The nanobody covered a largely helical surface of the flagellar protein FlgN from Alcaligenes, where aliphatic and aromatic side chains lay among glutamines and charged residues.

FlgN target sequence: MSLQTCLADQRQTLLDFEQLLAEENTLLLRSFEPQELAQITLRKYQLVERIEQQDQARAQLLQARELENNLQGLRYAAEEDELEEELEQLIELSEKVRNASDNNRILVDTFLVDTQQNLDALEAFTGRNTFYDASGKTQNTQSSLSLKV

Starting nanobody sequence: QVQLQESGGGLVQAGGSLRLSCAASGNVYMILIAGWYRQAPGKERELVASILPFDRTIYADSVKGRFTISRDNAKNTVYLQMNSLKPEDTAVYYCAALIALDDDDDLENPEIDTYWGQGTQVTVSS

Predicted structure:
Amino acid sequence: MSLQTCLADQRQTLLDFEQLLAEENTLLLRSFEPQELAQITLRKYQLVERIEQQDQARAQLLQARELENNLQGLRYAAEEDELEEELEQLIELSEKVRNASDNNRILVDTFLVDTQQNLDALEAFTGRNTFYDASGKTQNTQSSLSLKV
Amino acid sequence: QVQLQESGGGLVQAGGSLRLSCAASGNVYMILIAGWYRQAPGKERELVASILPFDRTIYADSVKGRFTISRDNAKNTVYLQMNSLKPEDTAVYYCAALIALDDDDDLENPEIDTYWGQGTQVTVSS
């Protein structure tokens, strides 16, 4: 696999991630069901795994050139293959994805805290045994959180 | 059907340590969110610690620095390491989790639901 192909594959994965984060942001700014957020979370796990595999493949290409697996080594390898512009675009896209992910993380954490509090309020109004089913999955909950990242 | 089972509770002297485990059994595809709650006699249940997607963690101020939540996805198990235990940590500890089910019909849109364990007693003597 060439460095050109590796960087192109990483770019496509980050574009997919950027689109997913935009979908998540839209979801978090409207009324949504918790299952919608959980589905996006599952898709995020799949993309993160793919990024990790691509990072490993890129590290092997740098190692074959006896370069360090860091930004300096990557810039040197990209210069050798005349891929400097492609690398800078990839770096810029990576920053956009990280910023979007950080912004959405704050909203997700707020929603998760609010969801725990809503579950506790619902339990208080309906009594402790109202939510029994055949599996026995019913408990009283109360949430008081100090969110720490 | 999914069930959560807590273990690892017991009696320990102040300053001691315990490790709670919460094993999810049944058709578990993925644990998305998990947490530990506790309820002392005469008190309301409170969140102790939660582990969120991508291993982000939340701790109650009363346990921060002493307790550590973690998970092992291969075993579908969530842990609470409790160090420097105090008598005020005495409570029944409950595990709760938001779980995506392993449903043969649609793995792209698995059913997601909340499950609770039955609790494990932790008693810290002075």

All structures and outcomes described here were computed from models of the binding interface, and none was measured. Each mutant was compared with the parent sequence, meaning the best design up to that point. Residues are numbered sequentially along each chain, not by an antibody convention, and all substitutions were in the nanobody.

## Mutant 1: F54→K

F54 in CDR2 had no assignable contacts, because the starting design could not be placed reliably on FlgN. F54→K was predicted to destabilize the complex and was dropped. The mutant's placement was also uncertain, so no contact explained the cost of trading an aromatic ring for a positive charge.

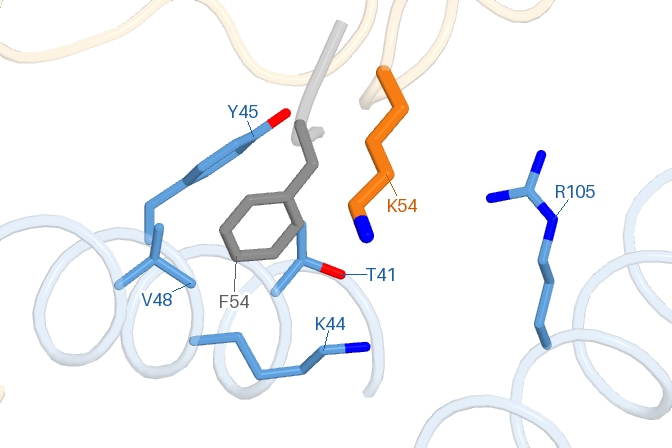
F54→K is shown with the old side chain in gray, the new one in orange, and FlgN T41, K44, Y45, V48 and R105 in blue. Dashes in these pictures mark polar contacts in a single prediction; a bond that most other predictions lack is treated as absent in the text.

## Mutant 2: F54→R and T114→W

F54→R was paired with T114→W in CDR3, and neither original residue had defined contacts. The prediction was again a less stable complex, so the starting design remained the parent sequence. No dependable binding mode emerged, and the effects of the two substitutions could not be separated.

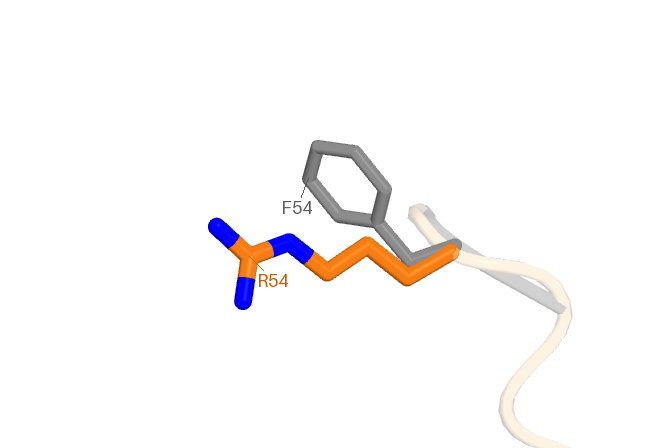
F54→R is shown with the old binder laid onto the new pose and no FlgN residue near enough to draw.

## Mutant 3: M30→R

M30→R replaced a CDR1 methionine with no established partner on the target. It was predicted to stabilize the complex greatly and was carried forward. The nanobody now took a well-defined position, with its R30 lying against FlgN L42 and Y45 and forming a salt bridge with E49. Arginine probably suited this site because its long stem could cover the nonpolar patch while its charged tip reached the neighboring glutamate.

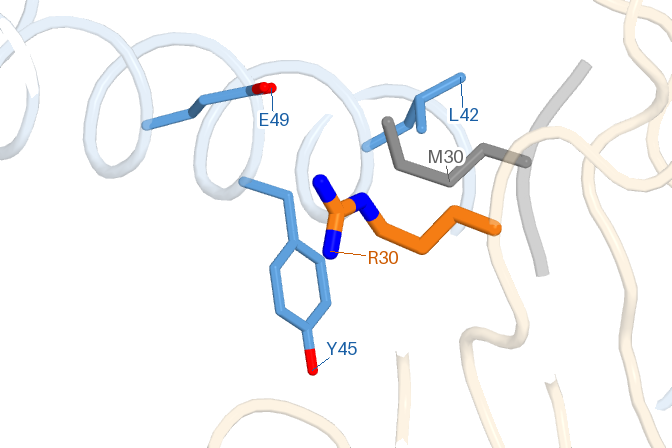
M30→R is shown with FlgN L42, Y45 and E49.

## Mutant 4: T114→I

T114 in CDR3 rested against FlgN T126 and hydrogen-bonded to it. T114→I was predicted to stabilize the complex and joined the parent sequence. The isoleucine contacted both L122 and T126 of the target, while the binder shifted and its L52 left FlgN L112. The added hydrophobic contact apparently outweighed the lost hydrogen bond.

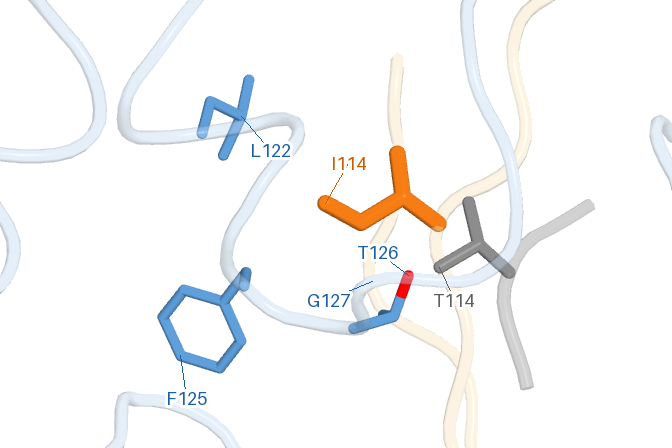
T114→I is shown with FlgN L122, F125, T126 and G127.

## Mutant 5: S50→N and N109→T

S50→N altered a CDR2 serine that hydrogen-bonded to FlgN Q116, and N109→T a CDR3 residue that only grazed FlgN Q39. Together they were predicted to destabilize the complex severely, and neither was kept. The mutant had no reliable placement. The longer asparagine may have fitted poorly beside the target's Q116, but it was not tested alone.

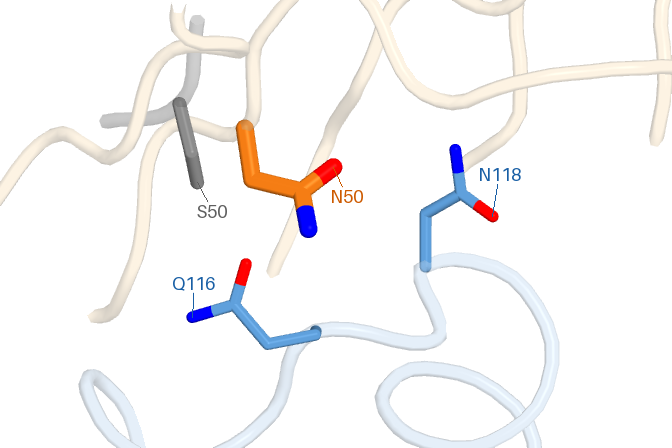
S50→N is shown with FlgN Q116 and N118.

## Mutant 6: L52→T

L52→T changed a CDR2 leucine that lay against FlgN D109. A large destabilization was predicted, and leucine stayed. The model was too uncertain to assign new contacts. Threonine is shorter, more polar and branched next to the backbone, so it may have failed to fill the space that leucine occupied.

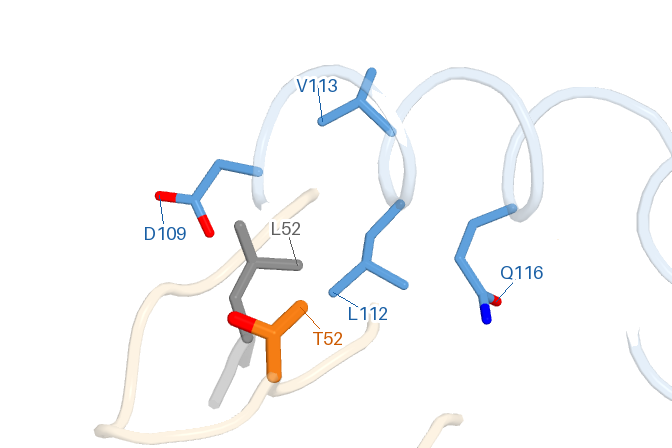
L52→T is shown with FlgN D109, L112, V113 and Q116.

## Mutant 7: F54→L

In the parent sequence, F54 now sat against FlgN K44, Y45 and V48, with a backbone hydrogen bond to Y45. F54→L was predicted to destabilize the complex strongly and was discarded. The nanobody lost its defined position, suggesting that hydrophobicity alone was insufficient here and that the size and flat face of the ring mattered.

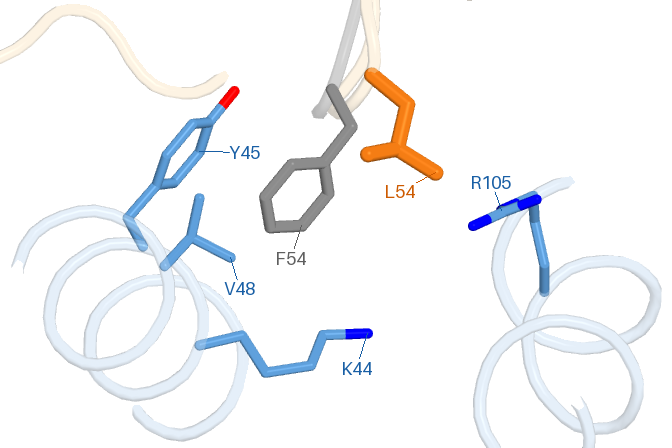
F54→L is shown laid onto the earlier design's pose, with FlgN K44, Y45, V48 and R105.

## Mutant 8: F54→Y

F54→Y added a hydroxyl to the ring that contacted FlgN K44, Y45 and V48. This too was predicted to destabilize the complex greatly, and phenylalanine was retained. The nanobody adopted a different pose, in which Y54 hydrogen-bonded to FlgN E24 and K44 and lay against E24, N104, R105 and V108. The original site may have had no room or polar partner for the hydroxyl, and the hydrogen bonds formed elsewhere did not make up the loss.

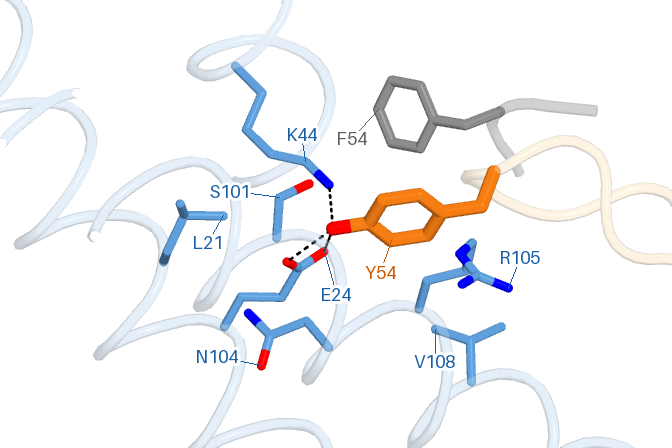
F54→Y is shown with FlgN residues including E24, K44, N104, R105 and V108.

## Mutant 9: A100→Y

A100→Y enlarged a CDR3 residue that touched FlgN L42. The complex was predicted to be much less stable, and the substitution was rejected. Y100 contacted FlgN A38 and L42 and hydrogen-bonded to the backbone of A38 and Q39, but the binder moved. Its R30 and L32 both left FlgN L42, with L32 meeting T41 instead, and its P110 lost a backbone hydrogen bond to FlgN Q39. The bulky ring probably made its contacts by displacing its neighbors.

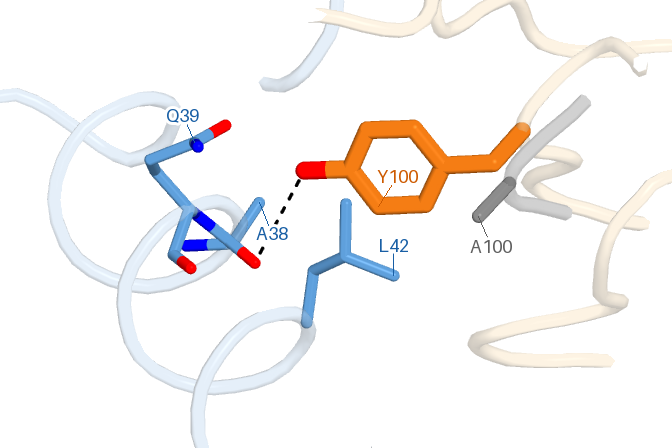
A100→Y is shown with FlgN A38, Q39 and L42.

## Mutant 10: I112→H

I112 in CDR3 nestled among FlgN A38, Q39 and L42. I112→H was predicted to destabilize the complex sharply, leaving the parent sequence unchanged. No trustworthy binding mode remained. A flat, polar imidazole was probably a poor replacement for an aliphatic side chain beside the target's alanine and leucine.

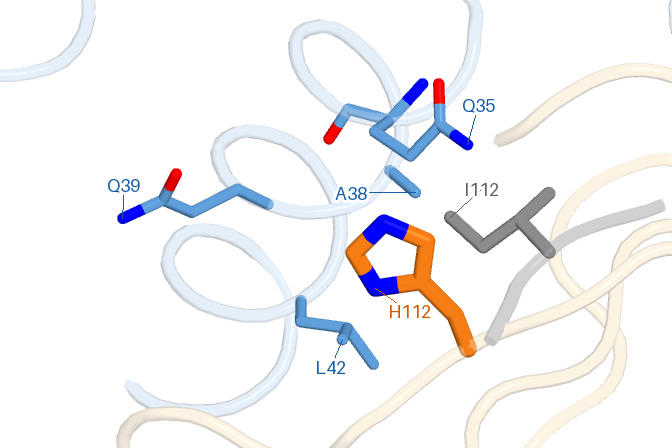
I112→H is shown with FlgN Q35, A38, Q39 and L42.

## Mutant 11: I58→F and P110→H

I58→F changed a CDR2 residue in contact with FlgN V113. P110→H changed a CDR3 residue that touched FlgN L42 and made a backbone hydrogen bond to Q39. The pair was predicted to stabilize the complex, and both entered the parent sequence.

F58 and H110 kept the contacts of the residues they replaced. As the binder shifted, its L47 gained FlgN Q117 and its L52 gained V113, while its R30 and I33 lost FlgN L42 and L112, respectively. The benefit may have come from this reseating and could not be credited to either substitution alone.

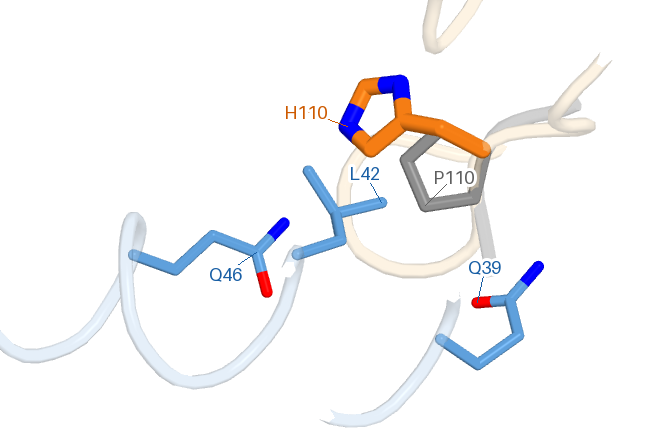
P110→H is shown with FlgN Q39, L42 and Q46.

## Mutant 12: V28→I and I33→G

V28→I and I33→G both fell in CDR1, where V28 had no persistent target contact and I33 leaned on FlgN Q116. They were predicted to destabilize the complex heavily and were not retained. I28 likewise found no lasting partner, and G33 only brushed FlgN L122.

The binder shifted, bringing its Y29 onto FlgN Q46 and its R30 back onto L42. Its framework residue Y37 gained a hydrogen bond to FlgN D120, but lost its packing with Q116 and L119 and its hydrogen bond to the Q116 backbone. Removal of the I33 side chain was the likelier cause, although no mutant isolated it.

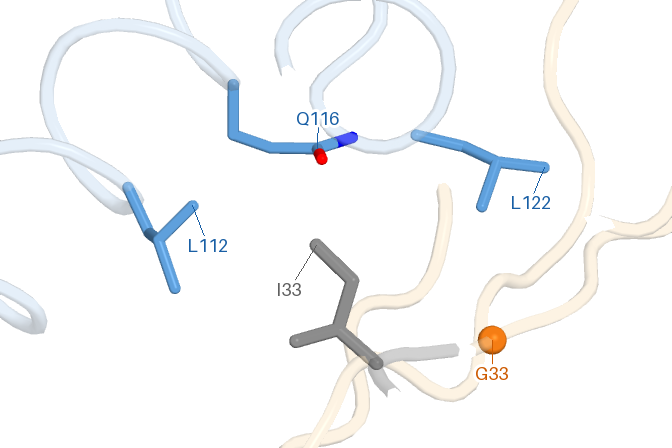
I33→G is shown with FlgN L112, Q116 and L122.

## Mutant 13: L52→I and F54→M

L52→I altered the leucine now contacting FlgN D109 and V113, and F54→M the ring against FlgN K44, Y45 and V48. The predicted destabilization was large, and the parent sequence stood. Although both positions remained hydrophobic, the nanobody could no longer be placed with confidence. This suggested a need for a particular shape at one or both sites.

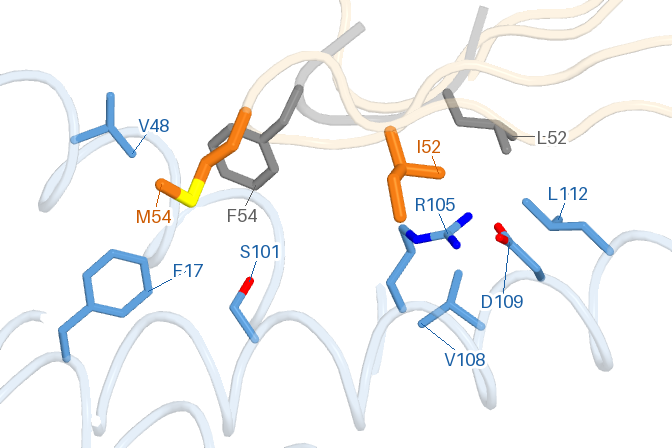
L52→I and F54→M are shown with FlgN F17, V48, S101, R105, V108, D109 and L112.

## Mutant 14: L52→V

L52→V shortened the side chain that spanned FlgN D109 and V113. It was predicted to destabilize the complex and was set aside. The valine touched FlgN L112 instead, while the binder's A34 gained a backbone hydrogen bond to FlgN Q116 and its F58 reached D109. Like threonine and isoleucine, valine branches next to the backbone, so the more distant branch of leucine may have fitted this helix better.

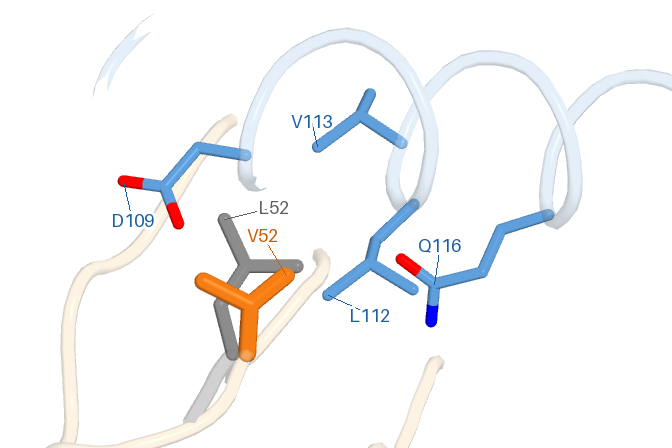
L52→V is shown with FlgN D109, L112, V113 and Q116.

## Mutant 15: L107→P

L107→P replaced a CDR3 leucine that made only glancing contact with FlgN Q46. Predicted stability was essentially unchanged, and the parent sequence was kept. The proline had no consistent target contact, and the binder shifted, its W116 losing touch with FlgN L145. Position 107 was probably too peripheral to matter much.

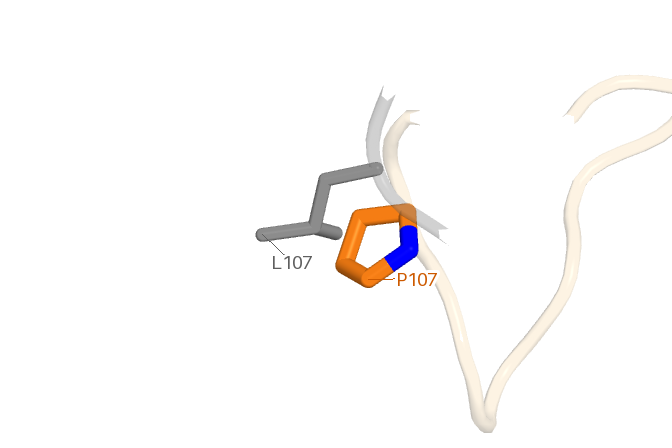
L107→P is shown with no FlgN residue near enough to draw.

## Mutant 16: L98→D

L98 in CDR3 rested on FlgN F125. L98→D was predicted to destabilize the complex severely and was not adopted. The mutant lacked a credible binding mode, probably because a short, charged side chain could not replace the hydrophobic contact and would be costly to bury beside an aromatic ring.

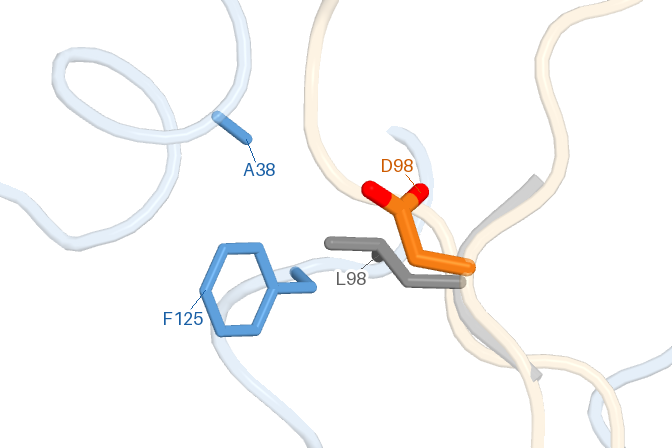
L98→D is shown laid onto the earlier design's pose, with FlgN A38 and F125.

## Final design

The best design was mutant 11, which carried M30→R, I58→F, P110→H and T114→I. It was predicted to form a far more stable complex than the starting design, with a confidently modelled interface.

Final nanobody sequence: QVQLQESGGGLVQAGGSLRLSCAASGNVYRILIAGWYRQAPGKERELVASILPFDRTFYADSVKGRFTISRDNAKNTVYLQMNSLKPEDTAVYYCAALIALDDDDDLENHEIDIYWGQGTQVTVSS

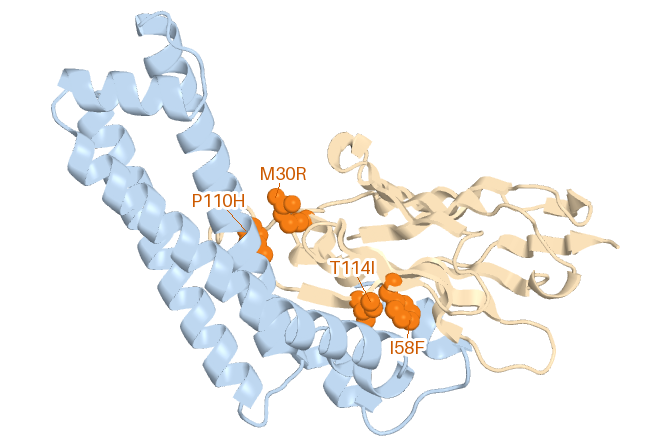
The whole final complex is shown with FlgN in pale blue, the nanobody in pale orange, and the side chains that differ from the start as orange spheres.

## What the predictions favored

Along FlgN Q35 to E49, the predictions favored close nonpolar packing with a complementary charge at one end. Arginine at binder position 30, paired with the target's E49, gave the largest predicted gain. Position 54 favored phenylalanine against FlgN K44, Y45 and V48, and even leucine and tyrosine fared much worse. Around FlgN L42, the models preferred a small residue at binder position 100 and an aliphatic one at 112.

Along FlgN D109 to T126, they favored leucine at binder positions 52 and 98, and isoleucine over threonine at 114. The binder's I33 and S50, both facing FlgN Q116, appeared worth keeping, although each was changed only alongside another residue. Its F58 and H110 were likewise supported only as a pair. Framework residues Y37, L47 and W116 extended the modelled interface but were never varied.

The predictions disfavored charged or polar replacements at binder positions 52, 54, 98 and 112, branching next to the backbone at 52, and a bulky ring at 100. New hydrogen bonds brought no net predicted benefit when they came at the expense of established packing.